The target is the MTTase N-terminal domain of tRNA-2-methylthio-N(6)-dimethylallyladenosine synthase from Acetivibrio thermocellus. The site is a mostly helical surface that mixes hydrophobic side chains with polar and charged ones. All structures and binding outcomes here are computed predictions, and none has been measured in an experiment.

Target sequence: KLYCLNTFGCQMNEHDSEKLAGMLAEMGYAETDNVNESDLVIYNTCCVRENAELKVYGHLGMLKPLKNQKPDLVIAVCGCMMQQPEVVEHIKKTYSHVDLIFGTHNLYKFPELLYSAMD

The starting binder is a 119-residue nanobody: EVQLVESGGGLVQPGGSLTLSCAASGSTISGYLMAWYRQAPGKKRELVAGIDDDGWTVYMDSVKGRFTISRDNAKNSVYLQMNSLRAEDTAVYYCAAILVDYLGDYDYWGQGTLVTVSS

Predicted structure:
Amino acid sequence: KLYCLNTFGCQMNEHDSEKLAGMLAEMGYAETDNVNESDLVIYNTCCVRENAELKVYGHLGMLKPLKNQKPDLVIAVCGCMMQQPEVVEHIKKTYSHVDLIFGTHNLYKFPELLYSAMD
Amino acid sequence: EVQLVESGGGLVQPGGSLTLSCAASGSTISGYLMAWYRQAPGKKRELVAGIDDDGWTVYMDSVKGRFTISRDNAKNSVYLQMNSLRAEDTAVYYCAAILVDYLGDYDYWGQGTLVTVSS
Repeated sequence: KLYCLNTFGCQMNEHDSEKLAGMLAEMGYAETDNVNESDLVIYNTCCVRENAELKVYGHLGMLKPLKNQKPDLVIAVCGCMMQQPEVVEHIKKTYSHVDLIFGTHNLYKFPELLYSAMD
Repeated sequence: EVQLVESGGGLVQPGGSLTLSCAASGSTISGYLMAWYRQAPGKKRELVAGIDDDGWTVYMDSVKGRFTISRDNAKNSVYLQMNSLRAEDTAVYYCAAILVDYLGDYDYWGQGTLVTVSS
């Protein structure tokens, strides 16, 4: 299985991205830069820049047609941007094709969350 | 407000190639997520390829490996290189840009350029 990890915003997210990559490697995933061959696409988001938020939304919008063609594709969004309830509510309402939304406090739960989303 | 004008469409034989161009005016496309869509007669408009301003790309499976989206922010332009064309690629091709407060919807669309793939 392949994953594409996108880190948006700031260098403070890099540590969390390294943890996610380590967890995915332990689960047998390999990294790819190509979203089209991915079984899992993850956005690790930072709330420092307004343009990063808008870019995440644009990416999620473009992934909807891809997920319609590949229903087994898992789409996850995490990071400090997901600590904002209004952002989470917006994603749930507007981007219903997103499978997982979790904040920085729940990073350690990622393997559990991923296995649950695949069902 | 961005105006988008597509060009480069035409009649081509199966196996042939075309390069579509999308010239933007009114504002820079820097910071926009850009995409190509197409609509065949009697069919719904579908995403073909997308690109953000950092070079992230997505392609629908039907065109992956044959089409390449690119952008040149200095020329305020987006391109679609189409190789190994097939009859099912016959469609009107539209350039789109997303400047987002809210969305998942594209803010600006071009008028379209017709591509016909026929013997």

Numbering runs sequentially along each chain and follows no antibody scheme. In the starting model, CDR1 and CDR2 gather around target His59 and Met62, the framework lies against target Pro65 and Leu66, and CDR3 reaches target Leu54 and His90. Every mutation is made in the binder, on the best design so far, called the incumbent.

Trial 1 combines Trp56Gln in CDR2 with Tyr102His in CDR3. Trp56 rests against target Val35, His59 and Met62, and Tyr102 against target His90. For this variant, predicted binding to the target deteriorates. No reliable binding arrangement emerges. Lost aromatic surface is a plausible cause, but the two mutations cannot be judged separately.

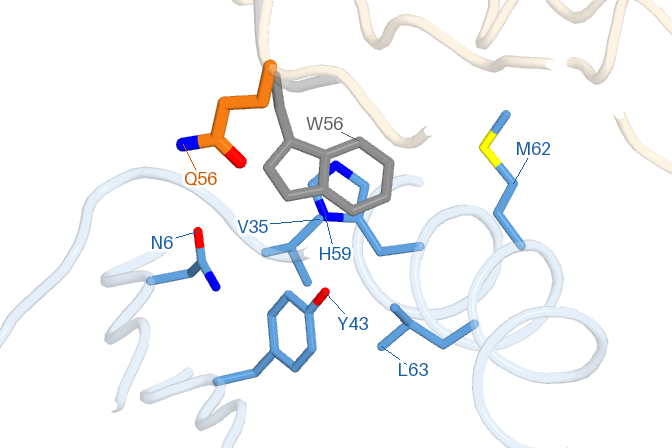
Trp56Gln is shown near target Val35, His59 and Met62, with the old side chain gray, the new one orange and target residues blue. In every panel, a dashed line is a polar contact in that particular model; the description keeps to bonds found in a majority of the models.

Trial 2 makes Gly50Arg and Tyr59Phe in CDR2. Gly50 grazes target Met62, and the backbone of Tyr59 hydrogen-bonds to target Asn36. Relative to the incumbent, the pair makes the modelled interaction weaker. The variant's placement is uncertain. Phenylalanine could keep a backbone bond, so crowding by the long, charged arginine seems the likelier cause, though it is not tested alone.

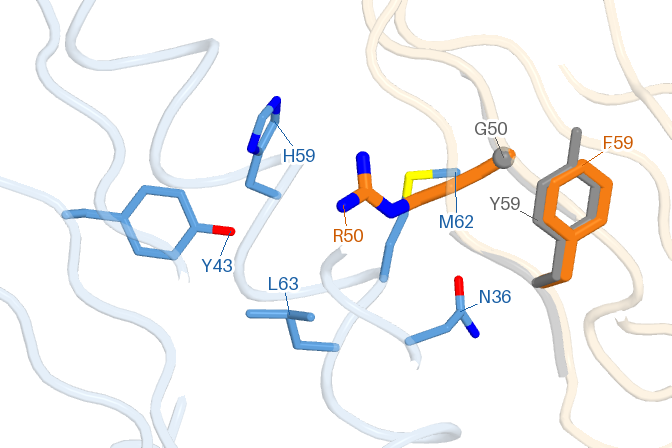
Gly50Arg and Tyr59Phe are shown with target Asn36, His59 and Met62.

Trial 3 tries Asp105Phe in CDR3, where the aspartate has no stable contact with the target. According to the prediction, Asp105Phe makes the binder worse at holding the target. The complex is too uncertain for its contacts to explain why.

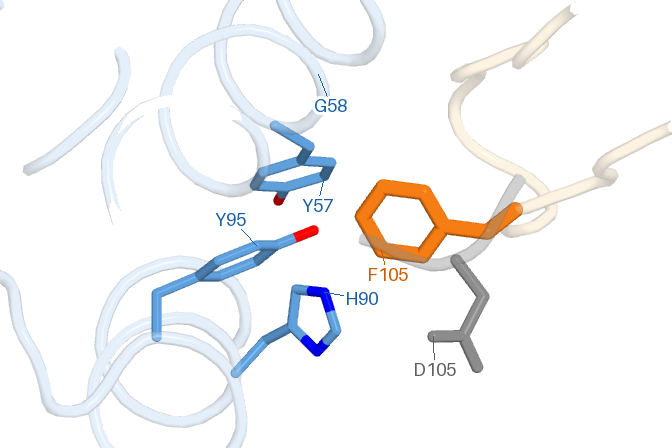
Asp105Phe is shown with target Tyr57, Gly58, His90 and Tyr95.

Trial 4 makes Trp56Arg alone, replacing the ring that covers target Val35, His59 and Met62. With this mutation, the binder is expected to bind far more loosely. It has no dependable position on the target. A flexible, charged side chain is probably a poor substitute for a broad indole on this largely nonpolar patch.

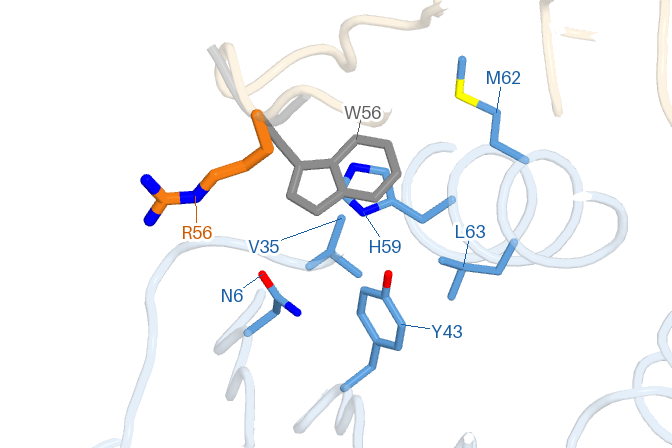
Trp56Arg is shown with target Val35, His59, Met62 and Leu63.

Trial 5 introduces Asp101Thr in CDR3, where the aspartate only brushes target Leu54. My read of the prediction is a probable gain in affinity, and the variant becomes the incumbent. Thr101 touches the same leucine just as lightly, but contacts appear elsewhere: binder Leu47 meets target Met62, binder Tyr102 meets target Glu50, and binder Lys64 hydrogen-bonds to the backbone of target Asn36. A small, neutral residue may let the loop settle more easily near the acidic Glu50 and Glu53 of the target.

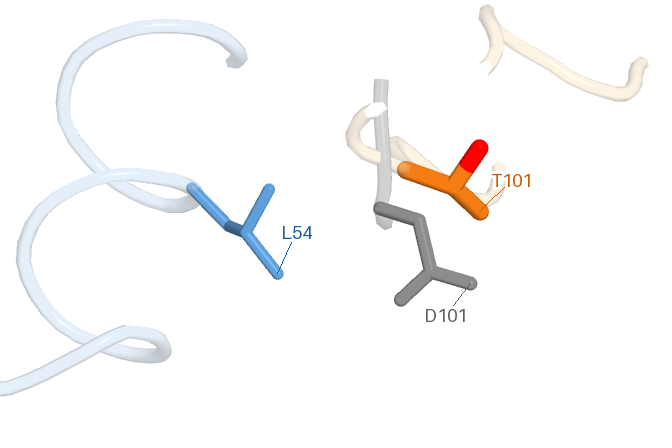
Asp101Thr is shown beside target Leu54.

Trial 6 tests Val100Thr in CDR3. The valine lies at the edge of contact with target Leu54, Tyr57, Gly58 and Tyr95. For the Val100Thr variant, computed binding deteriorates. Thr100 sits against target Tyr57, while binder Lys64 loses its hydrogen bond to target Asn36. Threonine has nearly the shape of valine, which suggests that a hydroxyl suits this spot less well than a methyl.

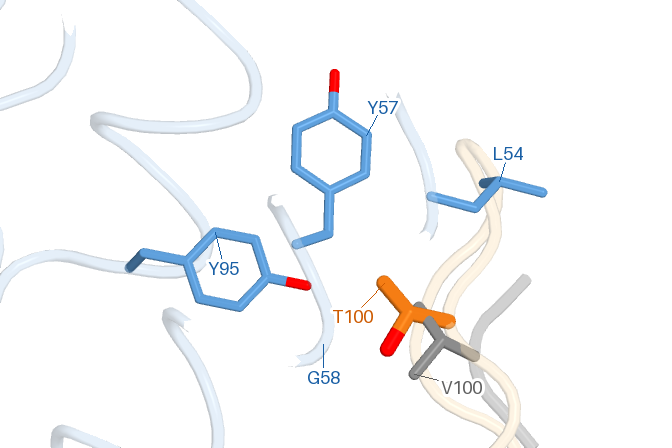
Val100Thr is shown with target Leu54, Tyr57, Gly58 and Tyr95.

Trial 7 replaces the same lightly engaged valine through Val100Leu. Relative to the incumbent, this makes the predicted interaction much weaker. No trustworthy arrangement is available to inspect. Leucine is also hydrophobic, so its extra length or different branching may be the difficulty.

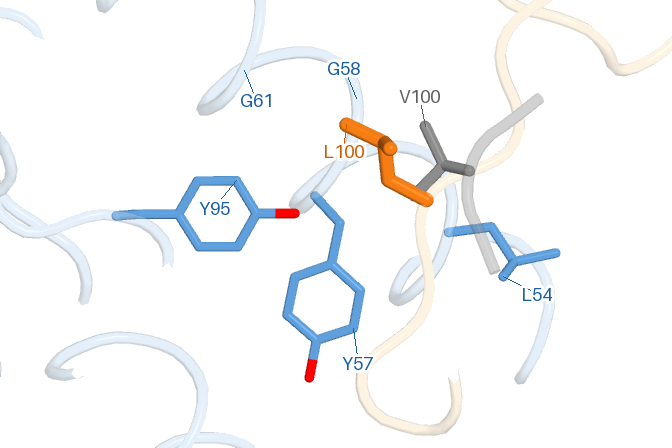
Val100Leu is shown with target Leu54, Tyr57, Gly58, Gly61 and Tyr95.

Trial 8 pairs Leu33Asn in CDR1 with Asp52Arg in CDR2. Leu33 lies over target Gly58 and Met62, and Asp52 hydrogen-bonds to target His59. According to the prediction, the pair makes the binder far worse at holding the target. The binder cannot be placed with confidence. Asparagine gives up hydrophobic surface and arginine brings positive charge toward target Lys55, so either could be responsible.

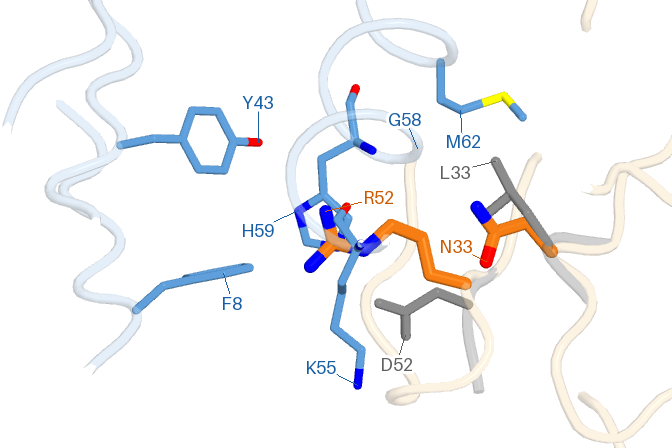
Leu33Asn and Asp52Arg are shown with target Lys55, Gly58, His59 and Met62.

Trial 9 makes Val100Ile, adding a carbon to the valine that skims target Leu54, Tyr57, Gly58 and Tyr95. With this mutation, the binder is expected to bind more loosely. Ile100 does press against target Tyr57 and Gly58, so closer contact alone is not enough. Even with branching like that of valine, the extra bulk may disturb how the loop sits.

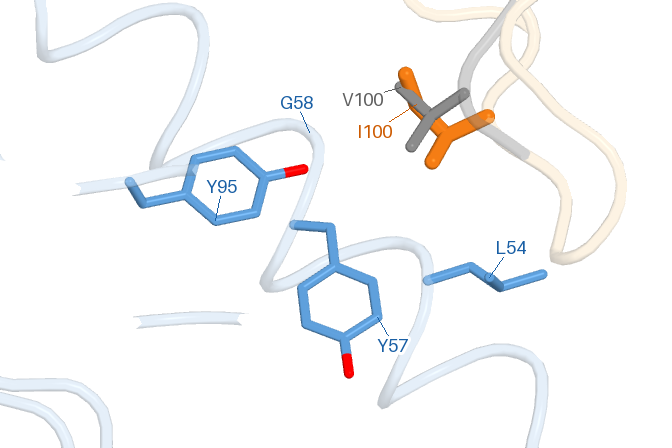
Val100Ile is shown with target Leu54, Tyr57, Gly58 and Tyr95.

Trial 10 tries Thr101Trp, where the threonine makes glancing contact with target Leu54. I read the prediction as a large loss in affinity. The binding geometry is unresolved. Tryptophan is neutral like threonine, so the position probably needs small size as well as a lack of charge.

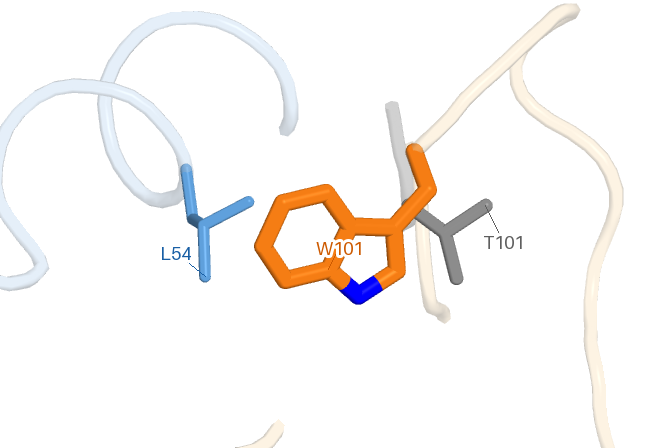
Thr101Trp is shown beside target Leu54.

Trial 11 combines Leu33Ala and Tyr102Arg. Leu33 covers target Gly58 and Met62. Tyr102 lies against target Glu50, Leu54 and Tyr57, and hydrogen-bonds to target Glu53 and the Glu50 backbone. For this variant, predicted binding deteriorates sharply. No credible complex results. Both mutations remove nonpolar packing surface, and any attraction between arginine and the glutamates apparently fails to compensate, but the share of each is unknown.

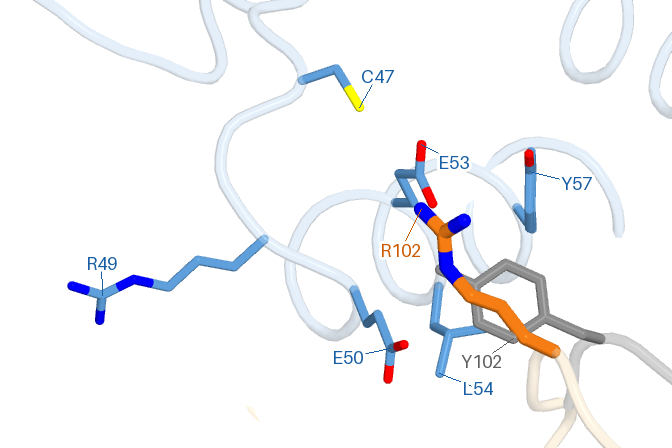
Tyr102Arg is shown with target Glu50, Glu53, Leu54 and Tyr57.

Trial 12 makes Leu99Lys and Asp105Phe in CDR3. Leu99 has no persistent target contact, while Asp105 now just reaches target Tyr95. Relative to the incumbent, the pair makes the modelled interaction stronger, and both mutations are carried forward. Lys99 also lacks a steady contact, Phe105 lightly touches target Tyr57, Gly58 and Tyr95, and binder Trp56 gains contact with target Leu63. Asp105Phe alone is unfavorable in the starting design, so its effect may depend on Thr101 or Lys99, or the lysine may supply the gain itself.

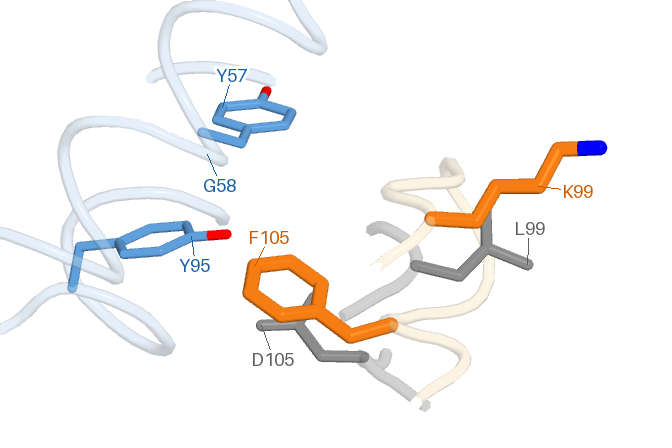
Asp105Phe and Leu99Lys are shown with target Tyr57, Gly58 and Tyr95.

Trial 13 introduces Asp107Tyr in CDR3, at a position with no lasting target contact. According to the prediction, Asp107Tyr makes the binder better at holding the target, and it joins the incumbent. Tyr107 makes no lasting contact either. However, binder Val100 now sits firmly on target Tyr57 and Gly58, and binder Phe105 on that same glycine, while binder Asp61 loses its packing against target Lys70. The benefit is probably indirect, through the shape of CDR3.

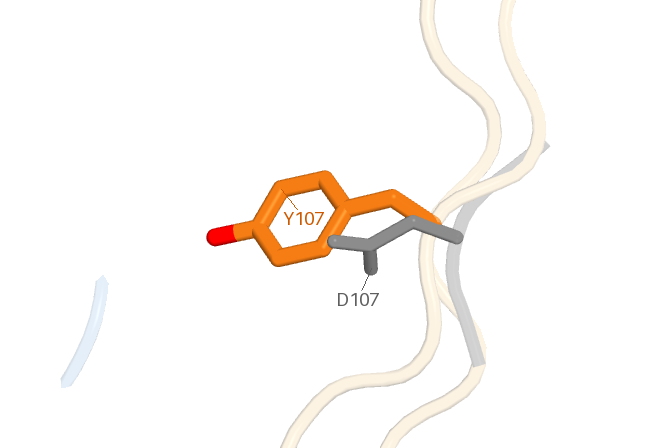
Asp107Tyr is shown, with no target residue near enough to draw.

Trial 14 pairs Leu33Ile with Val100Thr. Leu33 contacts target Gly58 and Met62, and Val100 contacts target Leu54, Tyr57 and Gly58. With this pair, the binder is expected to bind far more loosely. Its position on the target becomes uncertain. Val100Thr is already unfavorable in an earlier incumbent, and altered branching at position 33 may add to the cost, though this trial does not isolate it.

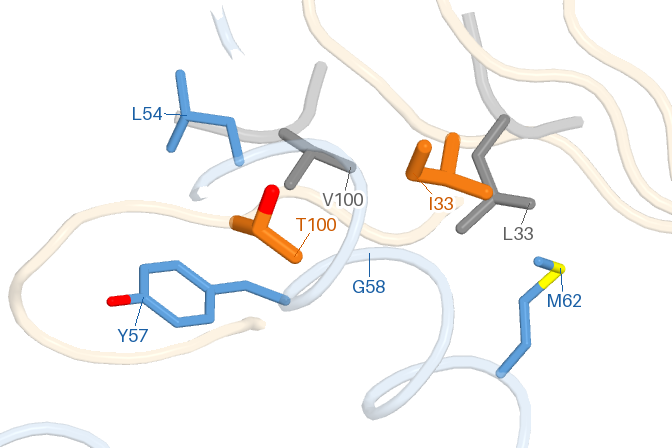
Val100Thr and Leu33Ile are shown with target Leu54, Tyr57, Gly58 and Met62.

Trial 15 combines Thr57Ser in CDR2 with Val100Leu. Binder Thr57 grazes target Val35 and Asn36, and Val100 rests on target Leu54, Tyr57 and Gly58. My read of the prediction is a probable loss in affinity. Ser57 forms a backbone hydrogen bond to target Asn36, while Leu100 keeps target Leu54 and Gly58 but no longer packs against Tyr57. A poorer fit for leucine would agree with trial 7, although the serine may contribute.

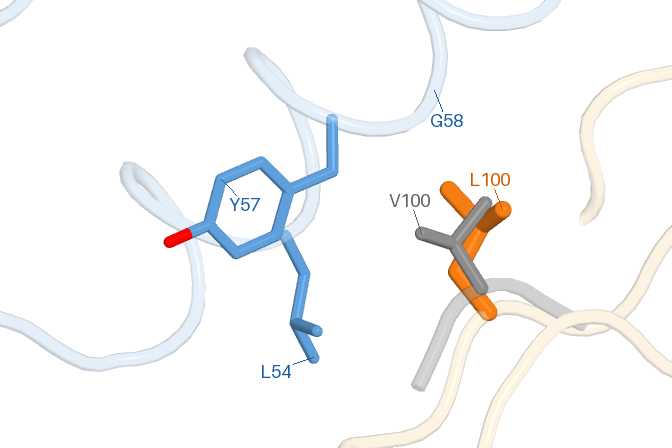
Val100Leu is shown with target Leu54, Tyr57 and Gly58.

Trial 16 tests Trp56Tyr, where the tryptophan spans target Val35, His59, Met62 and Leu63. For the Trp56Tyr variant, computed binding deteriorates greatly. The binder shifts, leaving Tyr56 with only a faint contact to target Lys55. In the framework, Tyr37 meets target Pro65 and hydrogen-bonds to the backbone of target Met62, and Lys44 bonds to the backbone of target Gln69. Binder Leu47 leaves target Pro65, and binder Asp52 and Tyr59 lose their hydrogen bonds to target His59 and Asn36. A smaller aromatic ring seems unable to anchor the original arrangement.

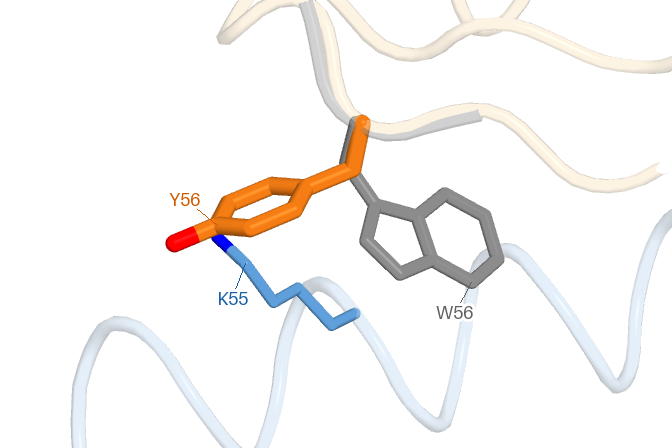
Trp56Tyr is shown with target Lys55.

Trial 17 makes Leu33Gln in CDR1 and Val58Phe in CDR2. Both original residues touch target Met62, with Leu33 also on target Gly58 and Val58 also on target Val35. Relative to the incumbent, the pair makes the predicted interaction much weaker. No well-defined complex emerges. Added polarity on one side of the methionine, added bulk on the other, or both may spoil the fit.

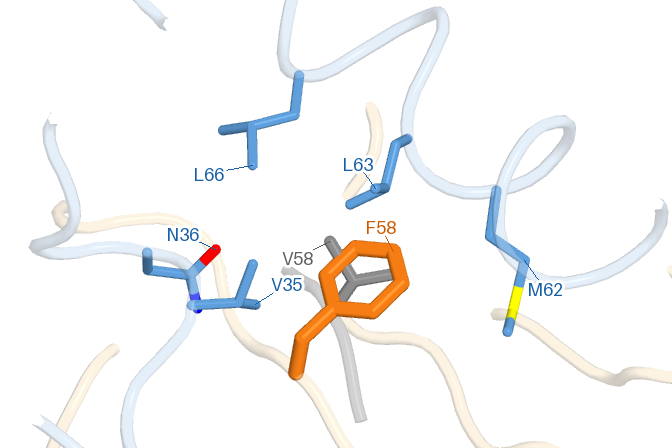
Val58Phe is shown with target Val35, Asn36, Met62, Leu63 and Leu66.

The best design overall is the incumbent from trial 13, carrying Leu99Lys, Asp101Thr, Asp105Phe and Asp107Tyr, all in CDR3. It is predicted to bind far better than the start, with moderate confidence in the modelled interface.

Final sequence: EVQLVESGGGLVQPGGSLTLSCAASGSTISGYLMAWYRQAPGKKRELVAGIDDDGWTVYMDSVKGRFTISRDNAKNSVYLQMNSLRAEDTAVYYCAAIKVTYLGFYYYWGQGTLVTVSS

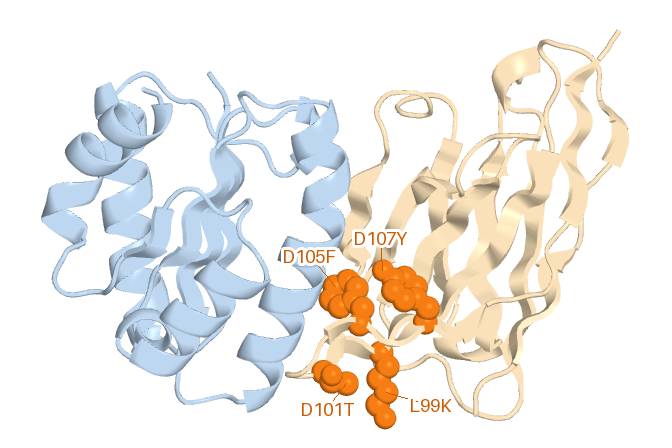
The whole final complex is shown with the target pale blue, the binder pale orange and the side chains that differ from the start as orange spheres.

The predictions favor a binder that surrounds target Met62 with hydrophobic side chains, here Leu33, Leu47, Trp56 and Val58. The case for tryptophan at 56 is the clearest, since neither arginine nor tyrosine replaces it. Leu33 and Val58 are changed only in pairs, always with large predicted losses. Around this core, binder Asp52 hydrogen-bonds to target His59, the backbone of binder Tyr59 bonds to target Asn36, and binder Met60 lies on target Pro65, Leu66 and Gln69. Binder Asp54 and Asp61 form salt bridges with target Lys55 and Lys70, respectively. None of these surrounding residues is tested alone.

In CDR3, the predictions favor a compact valine at 100 against target Leu54, Tyr57 and Gly58, and a small, neutral threonine at 101. Aromatic rings complete the contact, with Tyr102 on target Glu53 and Leu54, and Phe105 on target Tyr57, Gly58 and Gly61. Every accepted trial removes an aspartate from this loop, even at 107, away from the target, but Phe105 is favored only in the company of Lys99 and Thr101. The changes to avoid are polar or charged replacements in the core around target Met62, a smaller ring at 56, a larger or more polar residue at 100, and bulk at 101.